Fitting a minibinder to a secreted protein

The site on this secreted protein poses a problem of mixed chemistry: its strands and loops set oily side chains among polar and charged ones. A binder must cover the former without stranding the latter away from water.

Target: MKRVVFLLGIFISTASNAQSITTHRYNCGEFRLEMIENSMSKINGEFVTSQKIAALGSGGMKMDMTLMPASNGKMYGFEYIHPDGSKKRWLNVELIRRDMDAPRLIGSFDCKKISD

Starting binder: EKYITKEIKEKSLKKLDELLKKHKIESKEFKEKLKELLDMAEKVPDEEAKQFIEPFQKFIKAGFKAGDEYFTEETLNDFFDSPKEILEIILSQ

This is the structural model for those sequences.
């Protein structure tokens, strides 16, 4: 009985460690991307409006995201690309223009992983 | 006590209805999607619920300024489907 009570205390300690949420952070030019486990991603600290993840082969991925709007009042589309078997990853960024025919391409930015 | 209240749900549905009317989009289906999303978000911790409500409020405000070519049924489906998928994962834990 005493060993069971002590083990219950140990379980409480290990439960506090299980509350960690995995986040993968990247600098992609002026954009900081955070991919958060079981969450919407963030761009420059703001939750994205939408996201859609697709596999690229067995080890790569594509993530399409929107900020409609960002805090600056503009609307953005983001396409994160990590090809299968590649160390390269990049973020394509476009400005979604109000009352215009097509979005304006802002640029394509290499992403560098930020240490945790 | 909870971040998602009856008042927040009612206000959110009203604002969505107004936005859909502005863009001439049939409102019944999307109001049902928002109600489902809000009911699911009510069941998660407040910090996690904010990741859906704060972007919703911004999205609605921007939608009143957006042209019909950018605020569409496809945009609305994308907006609701992403949070729903994540909430389903959270609630299954």
């Amino acid at each position: 009985m005493k060993r069971v009570v002590f083990l219950l205390g140990i379980f409480i300690s290990t439960a506090s460690n299980a509350q960690s949420i995995t986040t993968h952070r990247y600098n992609c030019g002026e954009f900081r991307l955070e991919m958060i486990e079981n969450s919407m991603s963030k761009i420059n600290g703001e939750f994205v409006t939408s996201q859609k993840i697709a596999a690229l082969g067995s080890g790569g991925m594509k993530m399409d995201m929107t900020l409609m709007p960002a805090s600056n009042g503009k609307m953005y589309g983001f396409e994160y690309i990590h090809p299968d078997g590649s160390k390269k990853r990049w973020l394509n960024v476009e400005l979604i223009r109000r009352d215009m025919d097509a979005p304006r391409l802002i640029g394509s930015f290499d992403c560098k992983k930020i240490s945790d | 006590e909870k971040y998602i209240t009856k008042e927040i749900k009612e206000k959110s549905l009203k604002k969505l209805d107004e936005l859909l009317k502005k863009h001439k989009i049939e409102s019944k289906e999307f109001k049902e999607k928002l109600k489902e999303l809000l009911d699911m978000a009510e069941k998660v911790p407040d910090e996690e619920a904010k990741q859906f409500i704060e972007p919703f409020q911004k999205f609605i405000k921007a939608g009143f300024k957006a042209g019909d070519e950018y605020f569409t049924e496809e945009t609305l489906n994308d907006f609701f489907d992403s949070p729903k998928e994540i909430l389903e994962i959270i609630l299954s834990q």

However plausible, all structures and binding effects here are computed, not measured. Each step alters the working design, the best so far. Swapped residues belong to the binder, and their contact partners to the target.

Problem: What does E69I+Y70M+S82L+Q93H do? Glu69 grazes Met100, Tyr70 meets Ile96, and Gln93 brushes Asn38. Ser82 touches Met40 and Ser50 and hydrogen-bonds to Gln51's backbone.

Solution: It ranks far worse, with no reliable placement. Leucine cannot offer serine's side-chain hydrogen bond, one possible cause.

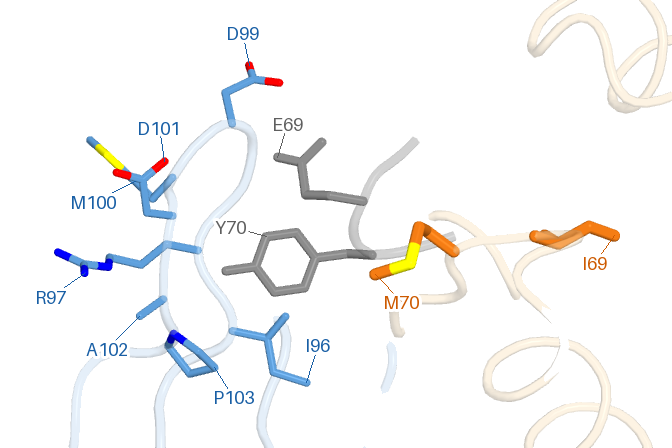
Y70M and E69I overlaid on the earlier pose near target Ile96 and Met100, with old side chains gray, new ones orange and target residues blue. The close-ups each come from a single predicted structure, whose polar contacts are dashed; the discussion ignores those that don't recur across predictions.

Problem: How does F59Y+F79R+I86V+I89V fare? Phe59 touches Thr49 and Met68, Phe79 meets Thr49, Ile86 covers Asn38, Ser39 and Met40, and Ile89 skims Asn38.

Solution: Binding is predicted to be much weaker, and the docking is uncertain. Burying a new hydroxyl and charge may be costly.

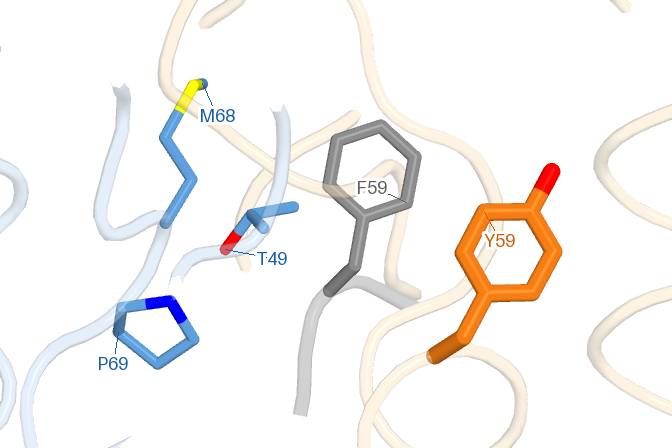
F59Y overlaid on the earlier pose near target Thr49, Met68 and Pro69.

Problem: What about F52Y+A66L+E69Q+Y70R? Phe52 grazes Met40, Ala66 has no lasting partner, Glu69 brushes Met100, and Tyr70 meets Ile96.

Solution: This is expected to hurt badly. No dependable complex emerges; arginine may be a poor substitute for the ring beside oily Ile96.

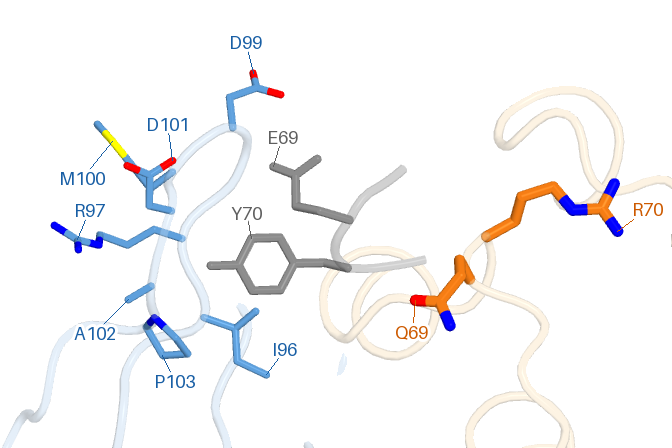
Y70R and E69Q overlaid on the earlier pose near target Ile96, Arg97 and Met100.

Problem: What follows from T75V+L76V? Thr75 rests against Met68, while Leu76 makes no regular contact.

Solution: The pair ranks worse and leaves the placement doubtful. Shortening Leu76 could loosen the binder's own packing.

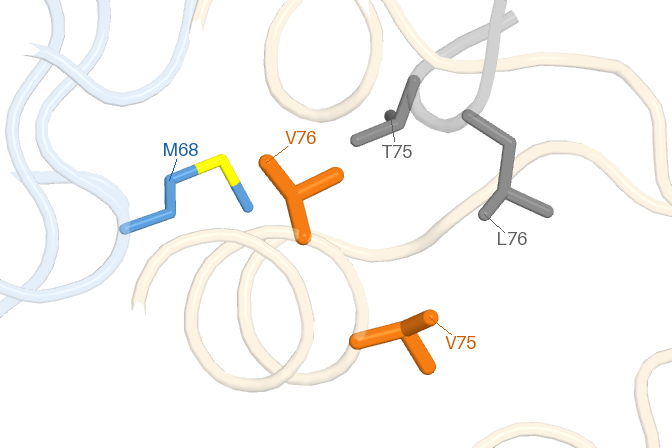
T75V and L76V overlaid on the earlier pose near target Met68.

Problem: How does E48V+K58S+T75V+F79A compare? Glu48 has no fixed partner, Lys58 forms a salt bridge with Glu46 and touches Pro69, Thr75 meets Met68, and Phe79 meets Thr49.

Solution: It ranks far better and becomes the working design. Val75 meets Met75, Ala79 just reaches Thr49, and Val48 and Ser58 lack regular contacts. Smaller side chains may let the helices settle, though no swap can claim the credit. T75V's presence here makes L76V the likelier culprit in the previous step.

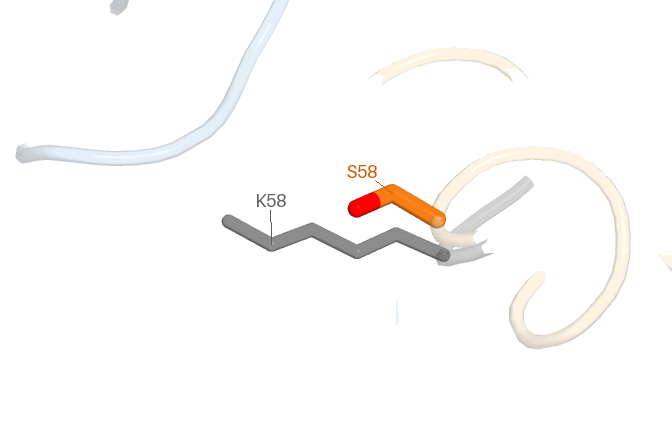
K58S with the old binder overlaid on the new pose and no target residue close enough to draw.

Problem: What comes of P55L+F59Y+E74G+I86P? Pro55 touches Phe47, Phe59 meets Thr49, Glu74 grazes Arg98, and Ile86 spans Asn38 to Met40.

Solution: The model finds binding far less likely and offers no trustworthy arrangement. Glycine and proline could destabilize the fourth helix.

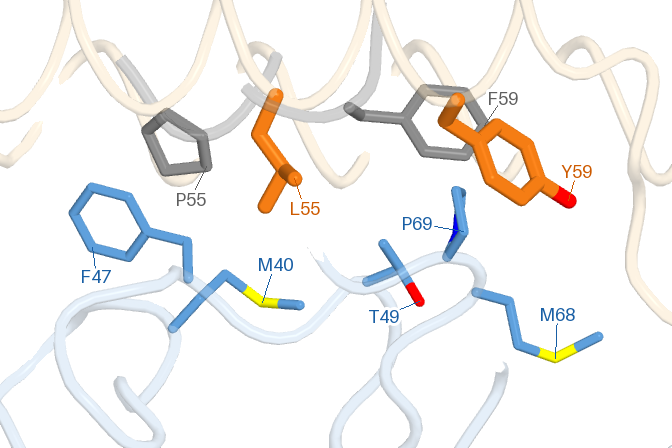
F59Y and P55L near target Met40, Phe47, Thr49 and Met68.

Problem: And E69Q+Y70W+D78E+I90A? Glu69 brushes Arg98, Tyr70 lies against Lys74, Met75 and Ile96, Asp78 skims Thr49 and Ser50, and Ile90 meets Asn38.

Solution: Much weaker binding is predicted. The binder shifts, with Trp70 against Ile96, Arg97 and Arg98. Gln69 makes a backbone hydrogen bond with Arg98, Glu78 stays peripheral, and Ala90 loses Asn38. The larger ring may force the move.

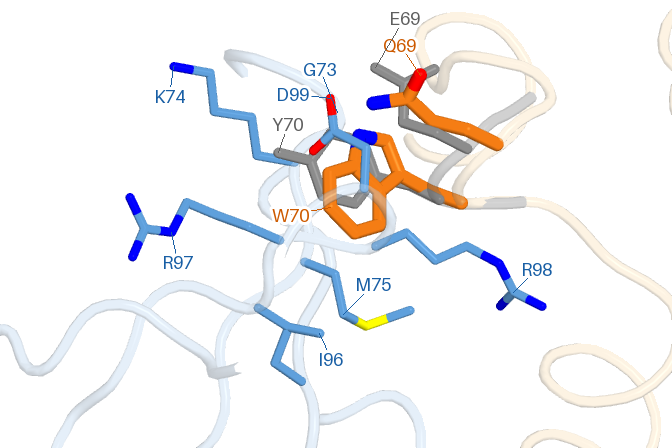
Y70W and E69Q near target Lys74, Met75, Ile96 and Arg98.

Problem: What does E74W+I90N do? Glu74 lightly touches Arg98, and Ile90 rests on Asn38.

Solution: It ranks far worse, without a credible docking. Losing an acid near arginine, or nonpolar bulk beside Asn38, could be responsible.

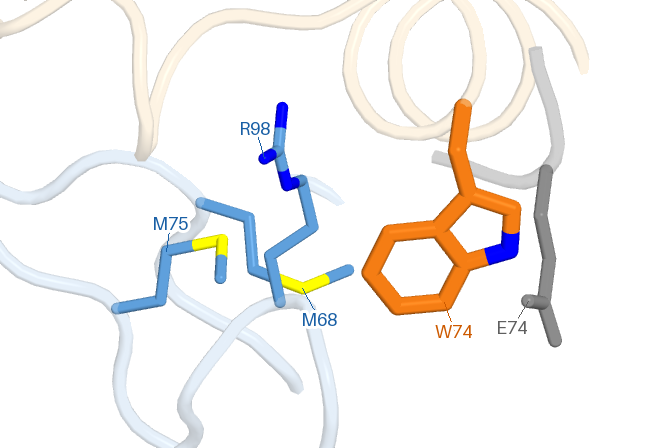
E74W near target Met68, Met75 and Arg98.

Problem: How does F59K+I86T fare? Phe59 sits against Thr49, and Ile86 against Asn38, Ser39 and Met40.

Solution: The swaps are expected to hurt greatly, and the placement becomes unreliable. Both probably put polar groups where the interface excludes water.

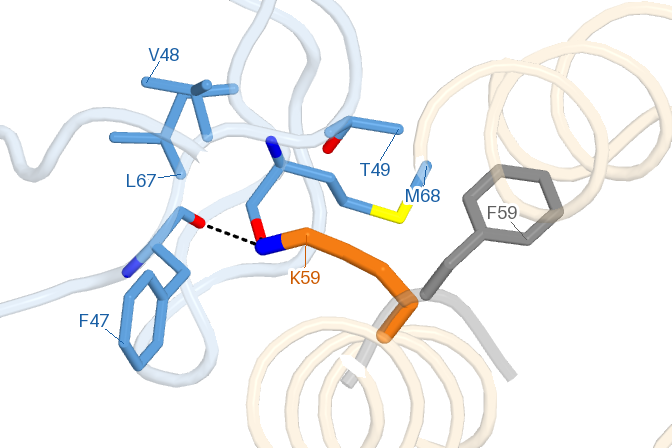
F59K near target Phe47, Thr49 and Met68.

Problem: What about P55A+I90V? Pro55 touches Phe47, and Ile90 touches Asn38.

Solution: Predicted binding is tighter, so both carry forward. Ala55 meets Met40 as well as Phe47, and Val90 keeps Asn38. Binder Glu47, Val48 and Ser58 gain target Ile21, Asn38 and Phe47, respectively. Replacing proline may regularize the third helix.

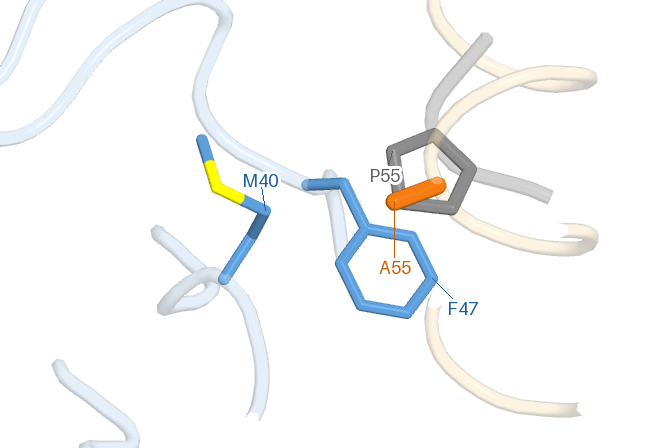
P55A near target Met40 and Phe47.

Problem: What follows from F59L+I86L? Phe59 contacts Thr49, and Ile86 covers Asn38 to Met40.

Solution: By the model, binding is far less likely, with no convincing fit. Both positions stay oily, so shape may be the issue.

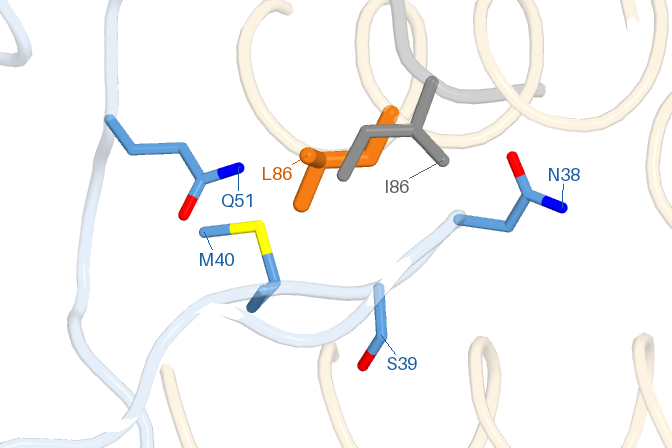
I86L overlaid on the earlier pose near target Asn38, Ser39 and Met40.

Problem: How does Q51L+F71I compare? Binder Gln51 touches Ile21 and hydrogen-bonds to Ser39, while Phe71 has no lasting partner.

Solution: The pair is expected to help and joins the working design. Leu51 touches Ile21 and Ser39 without the hydrogen bond, and Ile71 reaches Met68. Binder Lys65 gains a hydrogen bond to Ala70's backbone, and binder Glu69 settles against Arg98. Better nonpolar coverage plausibly outweighs the lost bond.

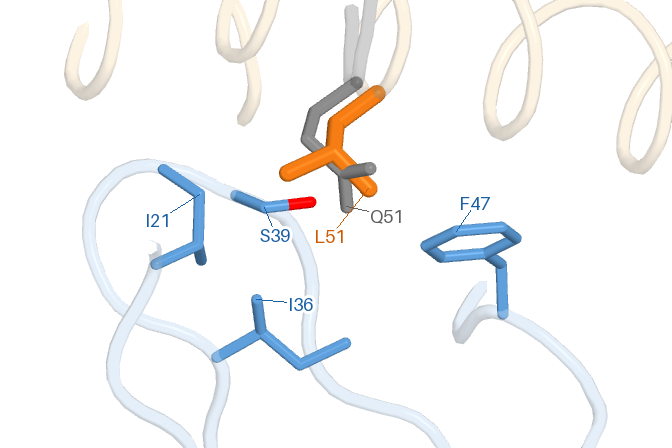
Q51L near target Ile21, Ile36, Ser39 and Phe47.

Problem: What comes of I8V+D46N? Neither Ile8 nor Asp46 regularly contacts the target.

Solution: The ranking is about level, and neither swap is kept. Both remain off the interface, which probably explains it, although binder Glu69 gains a backbone hydrogen bond with Arg98.

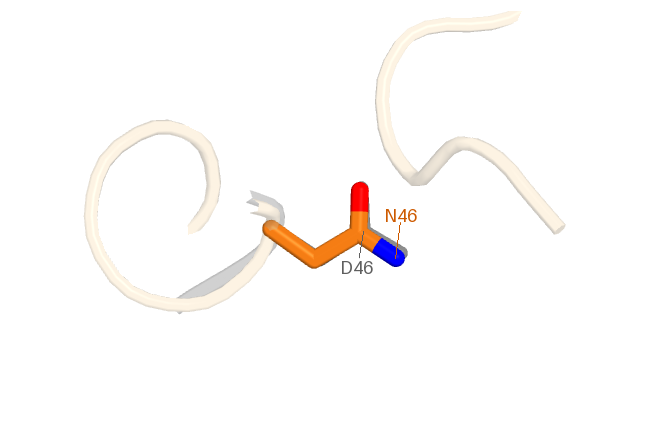
D46N, with no target residue close enough to draw.

Problem: And V48N+F59L+P83M+I86V? Val48 touches Asn38, Phe59 meets Thr49 and Met68, Pro83 meets Met40, and Ile86 spans Asn38 to Met40.

Solution: Predicted binding hardly changes, so the working design stands. Asn48 and Leu59 make only light contacts, and Val86 loses Met40, which Met83 holds. Binder Ala79 meets Thr49 and binder Gln93 hydrogen-bonds to Asn38, perhaps compensating. F59L's tolerance here casts suspicion on I86L earlier, though the backgrounds differ.

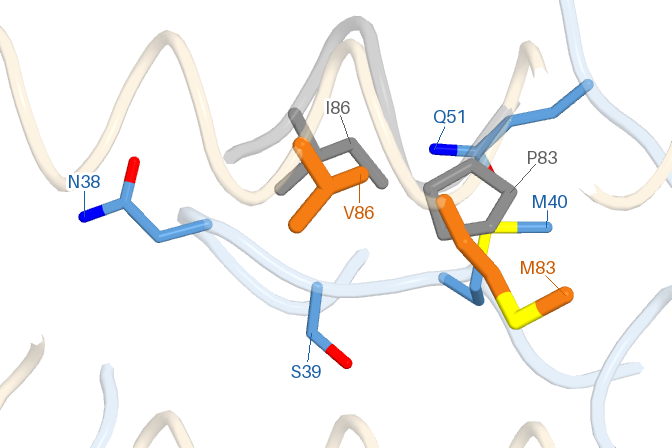
I86V and P83M near target Asn38, Ser39 and Met40.

Problem: What does K61W+A79N do? Lys61 lies against Ala70, and Ala79 grazes Thr49 and Ser50.

Solution: It ranks far worse, with an uncertain placement. Either larger side chain could crowd the interface.

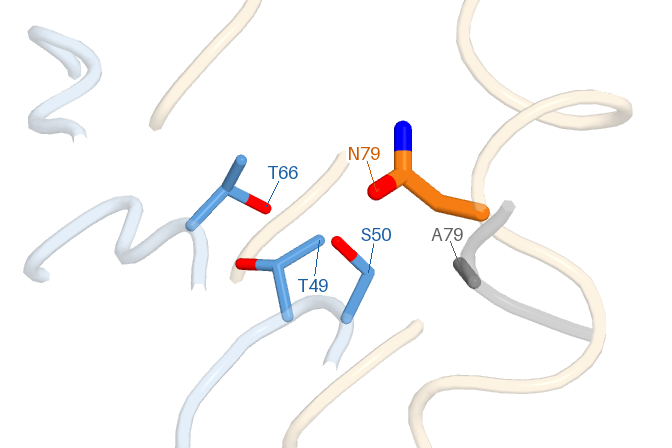
A79N overlaid on the earlier pose near target Thr49, Ser50 and Thr66.

Problem: How does E47L+D78H fare? Glu47 touches Ile21, and Asp78 brushes Ser50.

Solution: The model predicts much weaker binding and finds no reliable complex. Both swaps remove negative charge, but the contacts do not explain the drop.

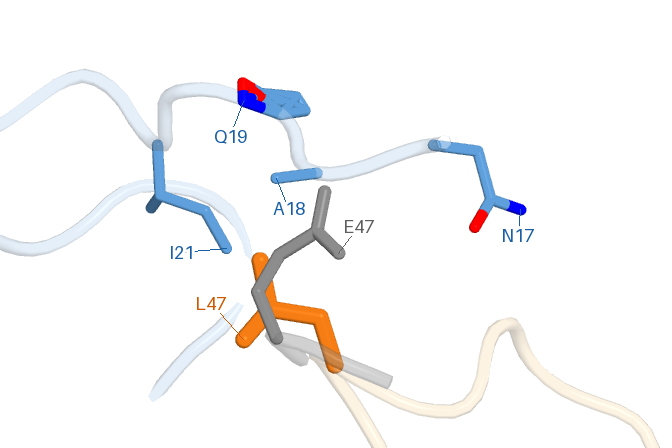
E47L near target Asn17, Gln19 and Ile21.

The best design carries E48V+Q51L+P55A+K58S+F71I+T75V+F79A+I90V. It ranks far better than the start and has a confidently predicted interface.

Final binder: EKYITKEIKEKSLKKLDELLKKHKIESKEFKEKLKELLDMAEKVPDEVAKLFIEAFQSFIKAGFKAGDEYITEEVLNDAFDSPKEILEIVLSQ

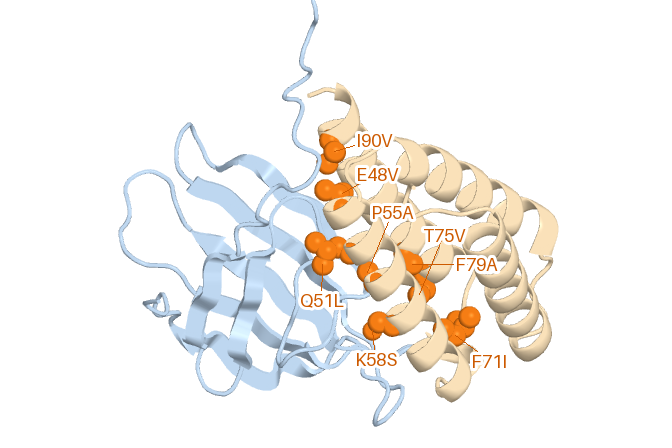
The final complex, with the target pale blue, the binder pale orange and changed side chains as orange spheres.

The predictions favor a close, largely nonpolar fit from the binder's third and fourth helices and their connecting loop. Leu51 covers target Ile21, small Ala55 and Ser58 accommodate target Phe47, and Phe59, Ile71 and Val75 meet target Met68 or Met75. Branched Val48, Ile86 and Val90 surround target Asn38, while position 79 fares best small.

Polar contacts complete the fit: binder Ser82 and Lys65 hydrogen-bond to the target backbone, Glu74 pairs with target Arg98, and Tyr70 lies along target Gly73 to Met75. The predictions discourage polar groups at binder positions 59 and 86, leucine or proline at 86, replacing Tyr70 or Glu74, and added bulk at 61 or 79. Because the swaps come in groups, each preference remains an inference.